# Side-chain replacements in a nanobody modelled against a DUF309 domain-containing protein

The surface covered by the nanobody was a largely helical face of a bacterial DUF309 domain-containing protein. It combined acidic and basic side chains, a tryptophan, aliphatic residues and glutamines with a loop bearing adjacent tyrosines. All structures and changes in binding described here were computed, and none was measured.

Target sequence: MRLLLVNEKENISRLFHAGLGHYHSKNFFDAHEVWEELWSEYYLADRKFIQGLIQLSVSFVHLENGNVKGAKSLLKKCREKFESFSGIQRGINMKVLLESIEQVHTAYEAEDFPNDFDWDLVPVLE

Starting nanobody sequence: QVQLVESGGGLVQPGGSLRLSCVASGFTISSYMTNWFRQAPGKEREFVAGVSKNLARLYYADSVKGRFTVSRDDAKNTVYLQMNSLKPEDTGVYYCKRSVALTDDDLWGQGTQVTVSS

Residues are numbered sequentially along each chain, without an antibody numbering scheme. In the starting model, the binder's CDR1, CDR2 and framework residue Phe47 gathered around target Glu41, Tyr42 and Tyr43. CDR3 lay across the helices, from target Glu36 and Trp39, past Gln51 and Gln55, to Lys77 and Lys81. Each variant was built on, and compared with, the best design at that point, termed the current lead.

## Asp104Arg

Predicted binding to the target, given Asp104Arg, dropped sharply. Binder Asp104, in CDR3, had formed salt bridges with target Lys77 and Lys81 while lying near the like-charged Glu80. The variant could not be placed reliably on the target, so its contacts were unknown. In this background, reversing the charge beside the lysines may have removed a needed anchor. The starting design remained the current lead.

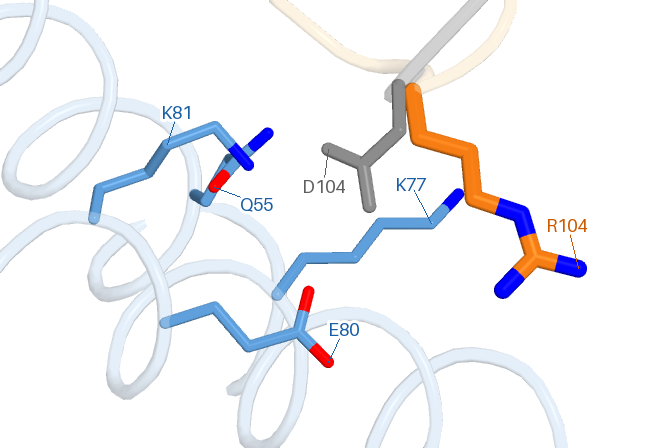
Asp104Arg beside target Lys77, Glu80 and Lys81, with the old side chain in gray, the new one in orange and target residues in blue. Here and below, any dashes link polar atoms that lie close in one sampled model; only those that persist from model to model count as bonds in the text.

## Leu55Gly

The Leu55Gly variant's computed affinity was higher than that of the current lead. Neither residue at this CDR2 position made lasting contact with the target, but binder Tyr59 gained a hydrogen bond to the backbone of target Tyr43. Glycine tolerates backbone angles unfavorable to other residues and may have let the loop settle better. The replacement was carried forward.

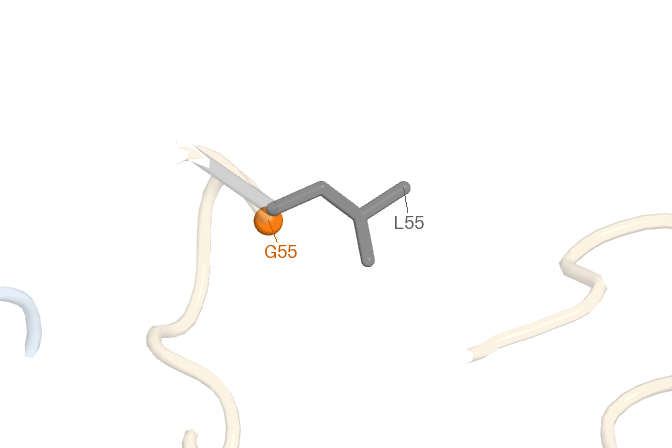
Leu55Gly, with no target residue near enough to be drawn.

## Tyr59Ile

With Tyr59Ile, the predicted affinity fell. In CDR2, Tyr59 had rested against target Tyr42 and Tyr43 and hydrogen-bonded to Glu8 and the backbones of Glu41 and Tyr43. Isoleucine kept only the contact with Tyr43, although binder Arg57 gained a salt bridge to target Glu8. A short, branched side chain probably covered the tyrosine loop less well than a flat ring. Tyr59 was retained.

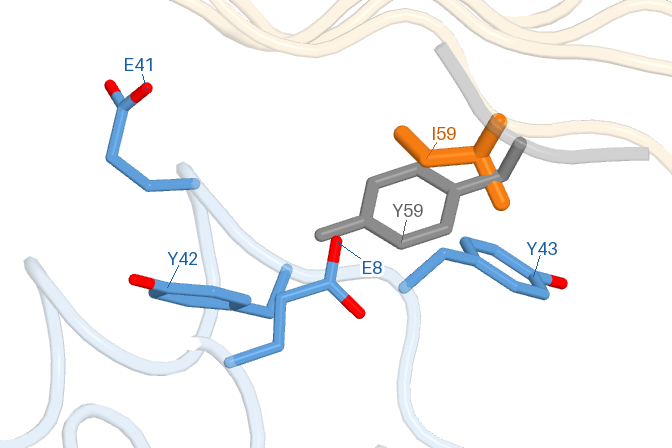
Tyr59Ile with target Glu8, Glu41, Tyr42 and Tyr43.

## Met33Phe

Modelled binding weakened on introducing Met33Phe in CDR1. Methionine had contacted target Tyr42 and Tyr43, and phenylalanine extended this to Ser40 and Glu41. Binder Lys53 and Tyr59 newly touched target Glu41 and Glu8, respectively. However, binder Asn35 left target Tyr43, and Tyr59 lost its hydrogen bond to the Glu41 backbone. The rigid ring may have gained its wider reach by displacing its neighbors, and it was not kept.

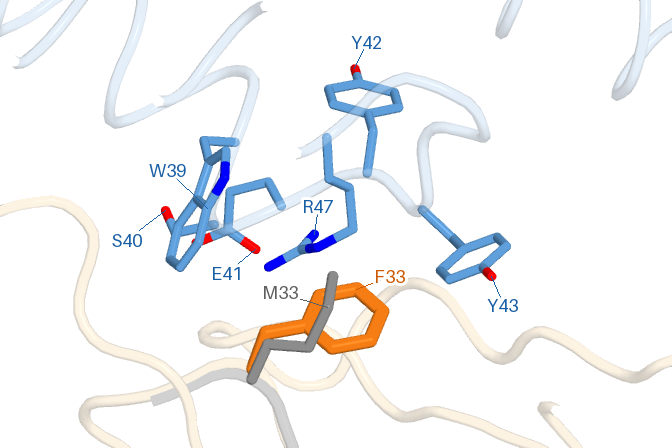
Met33Phe among target Trp39, Ser40, Glu41, Tyr42, Tyr43 and Arg47.

## Arg57Asp/Asp104Glu

The Arg57Asp/Asp104Glu variant's predicted affinity was far below that of the current lead. In CDR2, Arg57 had lain against target Tyr42 and hydrogen-bonded to it; aspartate did neither and brought a negative charge near Glu41. Binder Glu104 kept the salt bridge to target Lys81 but lost that to Lys77. Elsewhere, binder Tyr59 lost its bond to the target Tyr43 backbone, and Ala101 its contact with target Glu36. Either replacement could have caused the decline, and neither was adopted.

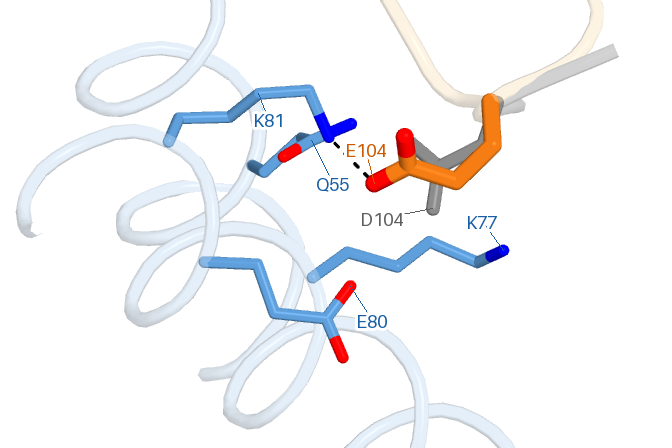
Asp104Glu with target Gln55, Lys77, Glu80 and Lys81.

## Tyr59Phe/Thr103Glu

With Tyr59Phe/Thr103Glu, the expected affinity rose. Binder Phe59 gave up the tyrosine's hydrogen bonds but stayed against target Tyr42 and Tyr43, suggesting, alongside the isoleucine result, that the ring mattered more than the hydroxyl. In CDR3, Glu103 preserved threonine's backbone hydrogen bond to target Gln51. Binder Leu102 gained contact with target Leu74 and a backbone hydrogen bond to Lys77, while Asp104 lost its salt bridge to that lysine. Neither replacement could be credited alone, and both entered the current lead.

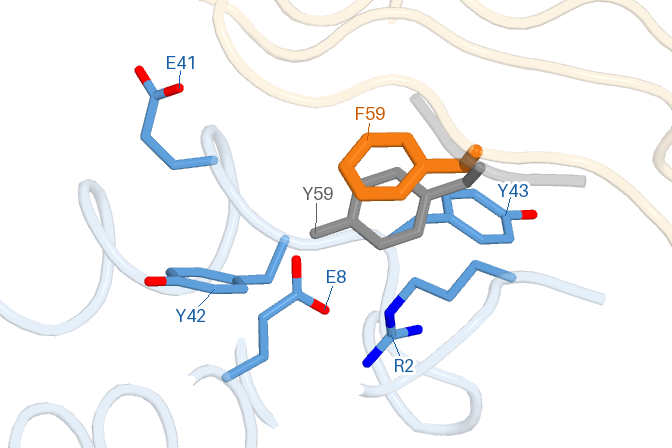
Tyr59Phe with target Arg2, Glu8, Glu41, Tyr42 and Tyr43.

## Asp104Arg with Gly55, Phe59 and Glu103

Predicted binding, given Asp104Arg in this background, rose. Binder Arg104 lay along target Lys77 and Glu80 and hydrogen-bonded through its backbone to Lys81, replacing aspartate's salt bridge there and removing the like-charge pairing with Glu80. Binder Glu103 gained a backbone hydrogen bond to target Gln55, although binder Lys97 now approached the similarly charged target Arg47.

The same replacement had fared very poorly in the starting design. Aspartate had since lost its salt bridge to Lys77, so there was perhaps less to give up, and the neighboring Glu103 may have offset the added positive charge. Arg104 was carried forward.

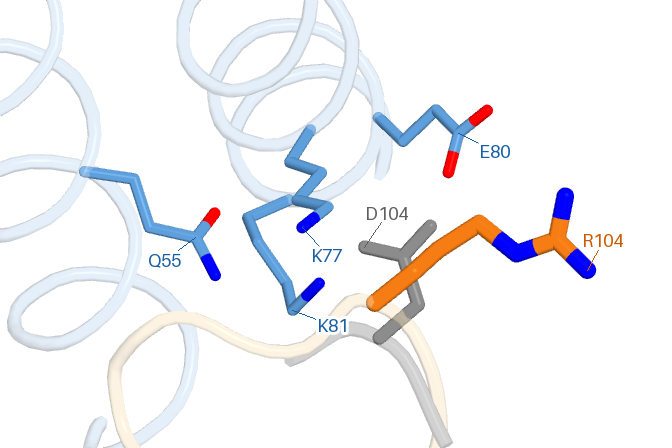
Asp104Arg with target Gln55, Lys77, Glu80 and Lys81.

## Asn35Tyr

The Asn35Tyr variant's modelled affinity was lower than that of the current lead. At this CDR1 position, tyrosine kept asparagine's contact with target Tyr43 and also reached Arg47. The contacts did not explain the decline, though the larger side chain may have been crowded. Asn35 stayed.

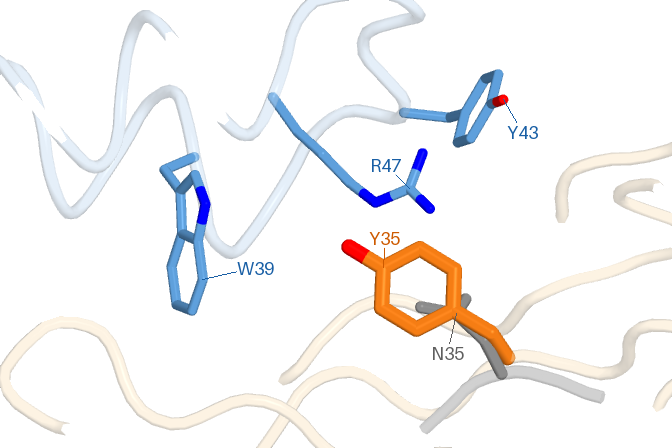
Asn35Tyr with target Trp39, Tyr43 and Arg47.

## Ser99Lys/Leu102Ala

With Ser99Lys/Leu102Ala, the predicted affinity fell steeply. In CDR3, Ser99 had sat against target Trp39, while Leu102 had covered Val58 and Leu74 and hydrogen-bonded through its backbone to Lys77. No dependable binding arrangement emerged for the variant. Lysine may have been too long for the space beside the tryptophan, or alanine too small for the hydrophobic patch. Both replacements were discarded.

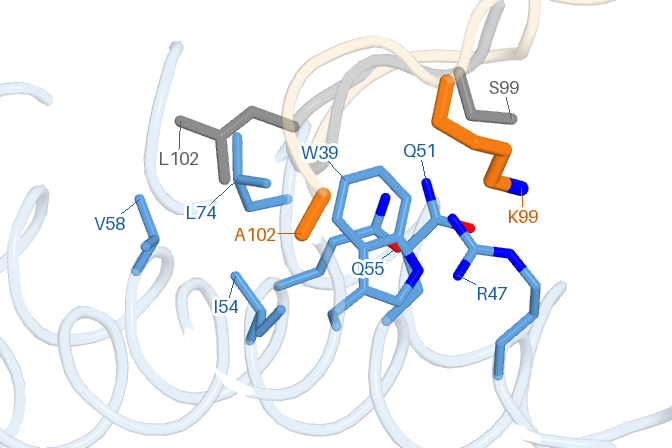
Ser99Lys/Leu102Ala laid onto the earlier design's pose, with target residues including Trp39, Val58 and Leu74.

## Arg57Phe

Computed binding, given Arg57Phe, dropped markedly. Phenylalanine still touched target Tyr42 but could not reproduce arginine's hydrogen bond to it, and binder Arg104 lost contact with target Glu80. Packing alone appeared insufficient at position 57, where a positive hydrogen-bond donor plausibly suited the acidic surroundings of target Glu8 and Glu41. Arg57 was retained.

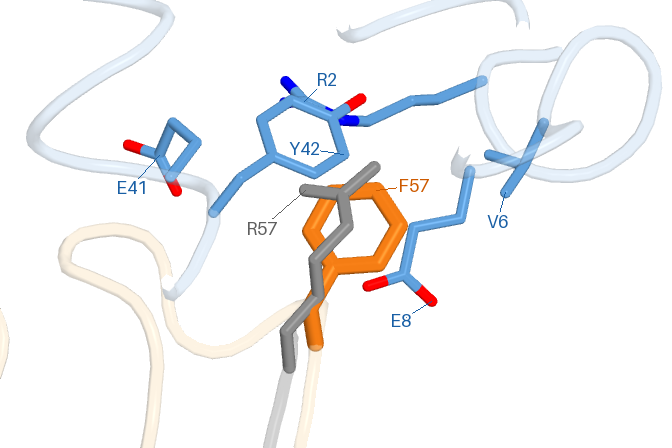
Arg57Phe with target residues including Glu8, Glu41 and Tyr42.

## Val100Asp/Leu102Arg

The Val100Asp/Leu102Arg variant's predicted affinity was much lower than that of the current lead. Binder Asp100 kept valine's backbone hydrogen bond to target Gln51. Arg102 still touched target Val58 but left Leu74 and Lys77, instead contacting His32, forming a salt bridge with Glu36 and bonding through its backbone to Gln55.

Binder Glu103 gained contacts with target His62 and Leu74, and binder Asp105 a salt bridge with Lys77, but Ala101 lost its backbone hydrogen bonds to target Gln51 and Gln55. The new charged pairings apparently did not make up for a disturbed CDR3, and neither replacement was kept.

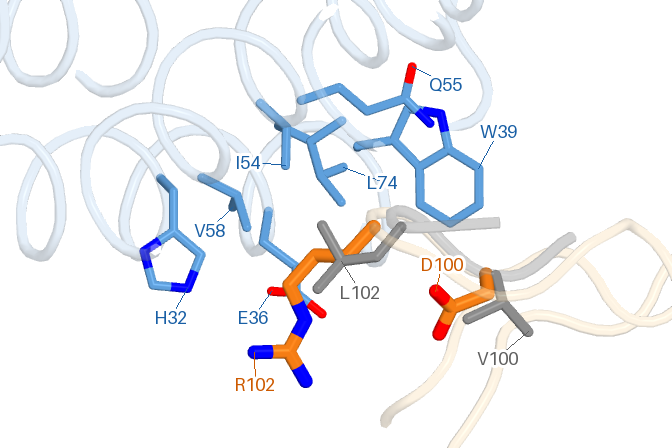
Val100Asp/Leu102Arg with target residues including His32, Glu36, Gln55, Val58 and Leu74.

## Ala101Gly/Arg104Ile

With Ala101Gly/Arg104Ile, the modelled affinity fell substantially. Binder Ala101 had nestled against target Glu36, Trp39 and Ile54. Glycine, lacking the methyl group, lost this packing and bonded through its backbone to Glu36 and Gln51 rather than Gln51 and Gln55. Ile104 had no persistent target contact, and the backbone bonds from binder Leu102 to target Lys77 and from Glu103 to target Gln55 disappeared. Either replacement might have loosened CDR3, and the current lead was unchanged.

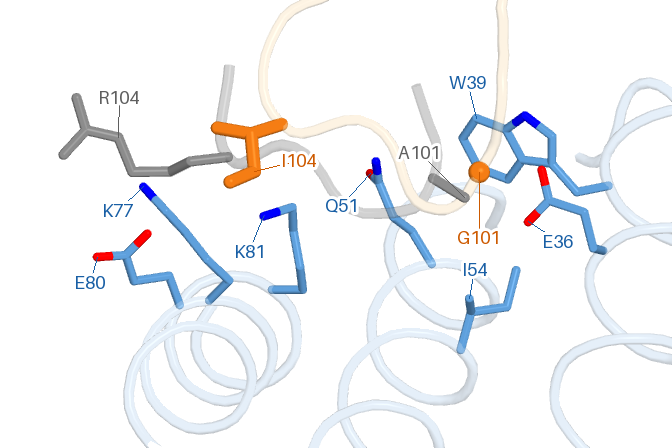
Ala101Gly/Arg104Ile with target residues including Glu36, Trp39, Ile54, Lys77, Glu80 and Lys81.

## Leu102Ile

Predicted binding, given Leu102Ile, dropped sharply. Isoleucine touched target Ile54 and Val58 in place of Val58 and Leu74, and lost the backbone hydrogen bond to Lys77. Binder Glu103 also lost its bond to target Gln55, and Arg104 its contact with Lys77. Because the isomers differ mainly in where they branch, shape rather than hydrophobicity alone seemed to matter here. Leu102 stayed.

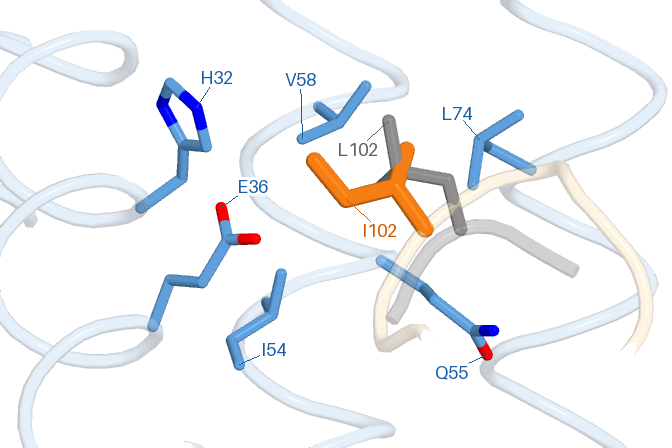
Leu102Ile with target residues including Ile54, Gln55, Val58 and Leu74.

## Phe59Tyr/Arg104Val

The Phe59Tyr/Arg104Val variant's computed affinity was far below that of the current lead. Binder Tyr59 recovered its hydrogen bonds to target Glu8 and the Glu41 and Tyr43 backbones. Val104 touched only target Lys77, losing Glu80 and Lys81, and binder Glu103 no longer bonded to Gln55. The lost contacts pointed toward valine as the cause, although the replacements were not separated. Neither was adopted.

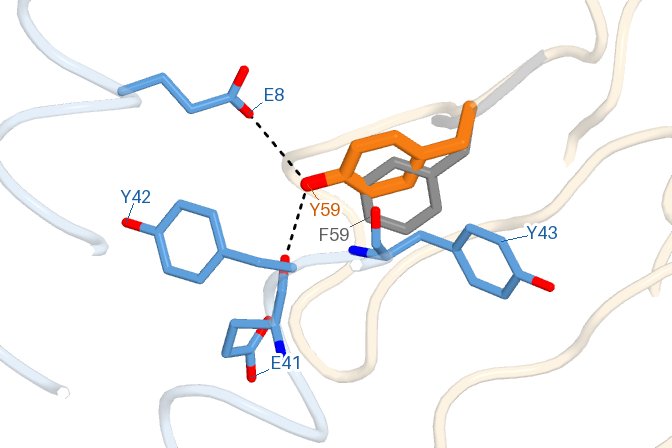
Phe59Tyr with target Glu8, Glu41, Tyr42 and Tyr43.

## Lys53Arg

With Lys53Arg, the predicted affinity stayed about where it was. In CDR2, Lys53 had rested on target Ser40, joined to it by a backbone-to-backbone hydrogen bond. Arginine kept these interactions and added hydrogen bonding to Ser40 and Glu41, as well as a salt bridge with Glu41. The cost of desolvating and ordering the side chain may have cancelled these gains. Lys53 remained in the current lead.

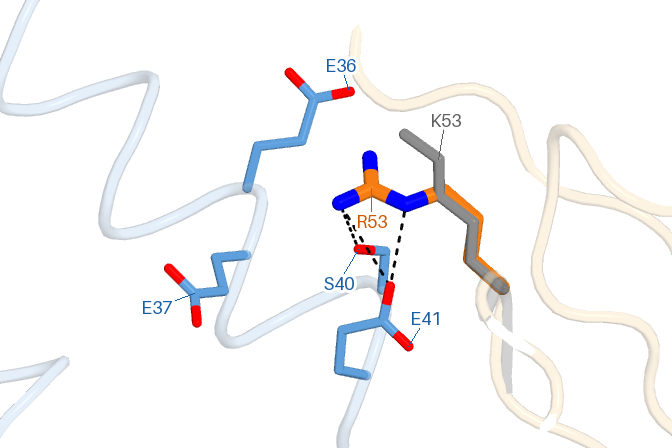
Lys53Arg with target Glu36, Glu37, Ser40 and Glu41.

## Arg57Ile/Glu103Ser

Expected binding, given Arg57Ile/Glu103Ser, dropped greatly. Binder Arg57 had engaged target Tyr42, and the Glu103 backbone had bonded to target Gln55, but the variant's position on the target was too uncertain to assign contacts. The result was consistent with the earlier losses on replacing Arg57, although serine at position 103 may also have contributed. Both replacements were set aside.

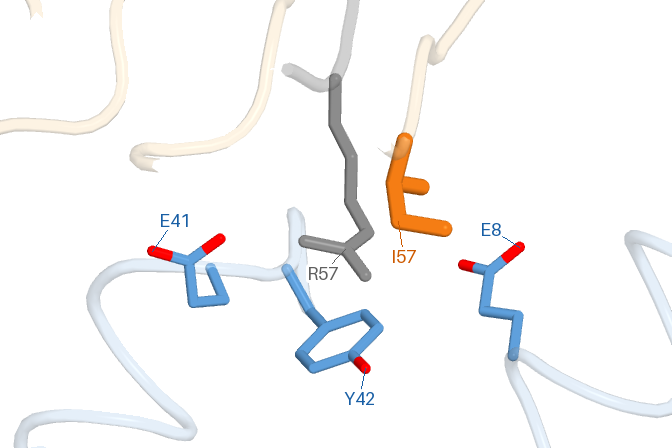
Arg57Ile with target Glu8, Glu41 and Tyr42.

## Met33Leu

The Met33Leu variant's predicted affinity was much lower than that of the current lead, in which Met33 now contacted target Ser40, Tyr43 and Arg47. Leucine touched only Trp39, and binder Asn35 lost contact with target Tyr43, as it had with Met33Phe. Methionine's flexible, unbranched chain probably fitted this space better than either alternative, and it was retained.

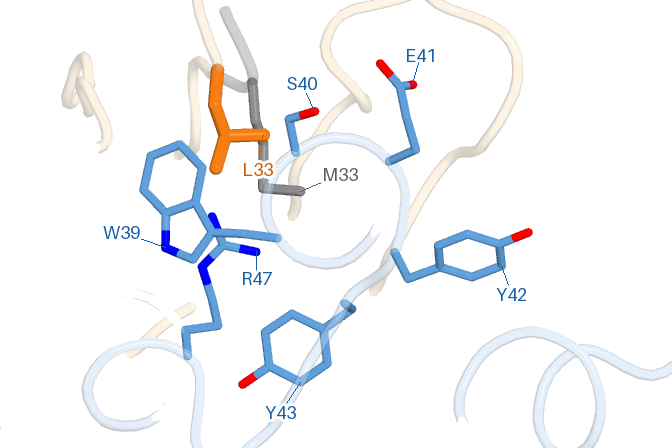
Met33Leu with target residues including Trp39, Ser40, Tyr43 and Arg47.

## Arg104Tyr

With Arg104Tyr, the computed affinity fell. Tyrosine preserved the packing against target Lys77 and Glu80 but lost the backbone hydrogen bond to Lys81, and it offered no positive charge to complement Glu80. Binder Lys97 no longer lay near target Arg47, but as in several other weakened variants, relief of that like-charge pairing brought no net gain. Arg104 was kept.

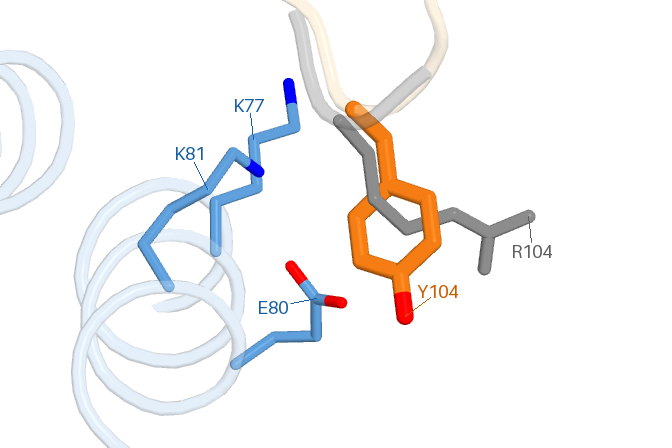
Arg104Tyr with target Lys77, Glu80 and Lys81.

## The final design and the target's preferences

The best design overall carried Leu55Gly/Tyr59Phe/Thr103Glu/Asp104Arg. It was predicted to bind far better than the starting nanobody, with a confidently modelled interface.

Final nanobody sequence: QVQLVESGGGLVQPGGSLRLSCVASGFTISSYMTNWFRQAPGKEREFVAGVSKNGARLFYADSVKGRFTVSRDDAKNTVYLQMNSLKPEDTGVYYCKRSVALERDDLWGQGTQVTVSS

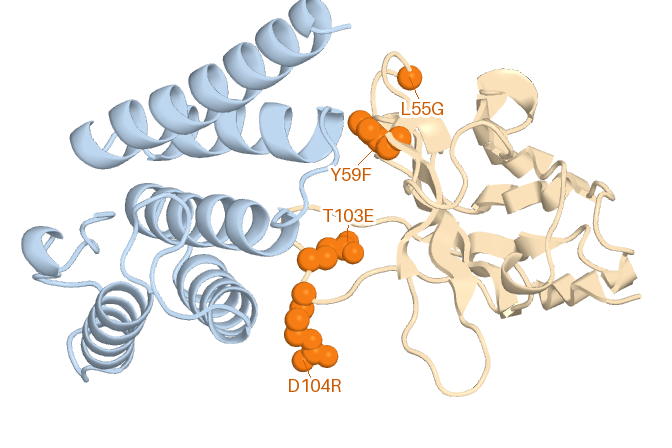
The whole final complex, with the target in pale blue, the binder in pale orange and side chains differing from the start as orange spheres.

Around target Glu41, Tyr42 and Tyr43, the predictions favored a binder with flexible Met33, compact Asn35, a positive hydrogen-bond donor in Arg57 and an aromatic ring at position 59, supported by glycine at the non-contacting position 55. Binder Ser52 and Asn54 hydrogen-bonded to target Glu41 and Phe47 lay against Tyr43, but these were never varied. Position 53 accepted lysine or arginine.

Along the helices, the predictions favored a CDR3 whose backbone bonded to target Gln51, Gln55, Lys77 and Lys81, with Leu102 covering Val58 and Leu74. Small Ser99 and Ala101 sat against target Trp39, though they were replaced only in pairs with other positions. Arginine was preferred at position 104, beside target Glu80, but only in the background containing Gly55, Phe59 and Glu103.

The predictions argued against rings at binder positions 33 and 35, leucine at 33, removal of Arg57, isoleucine at 59 and even conservative replacement of Leu102. Added contacts or salt bridges did not by themselves improve predicted binding, and the favored designs preserved the fit around the tyrosine loop and the CDR3 backbone together.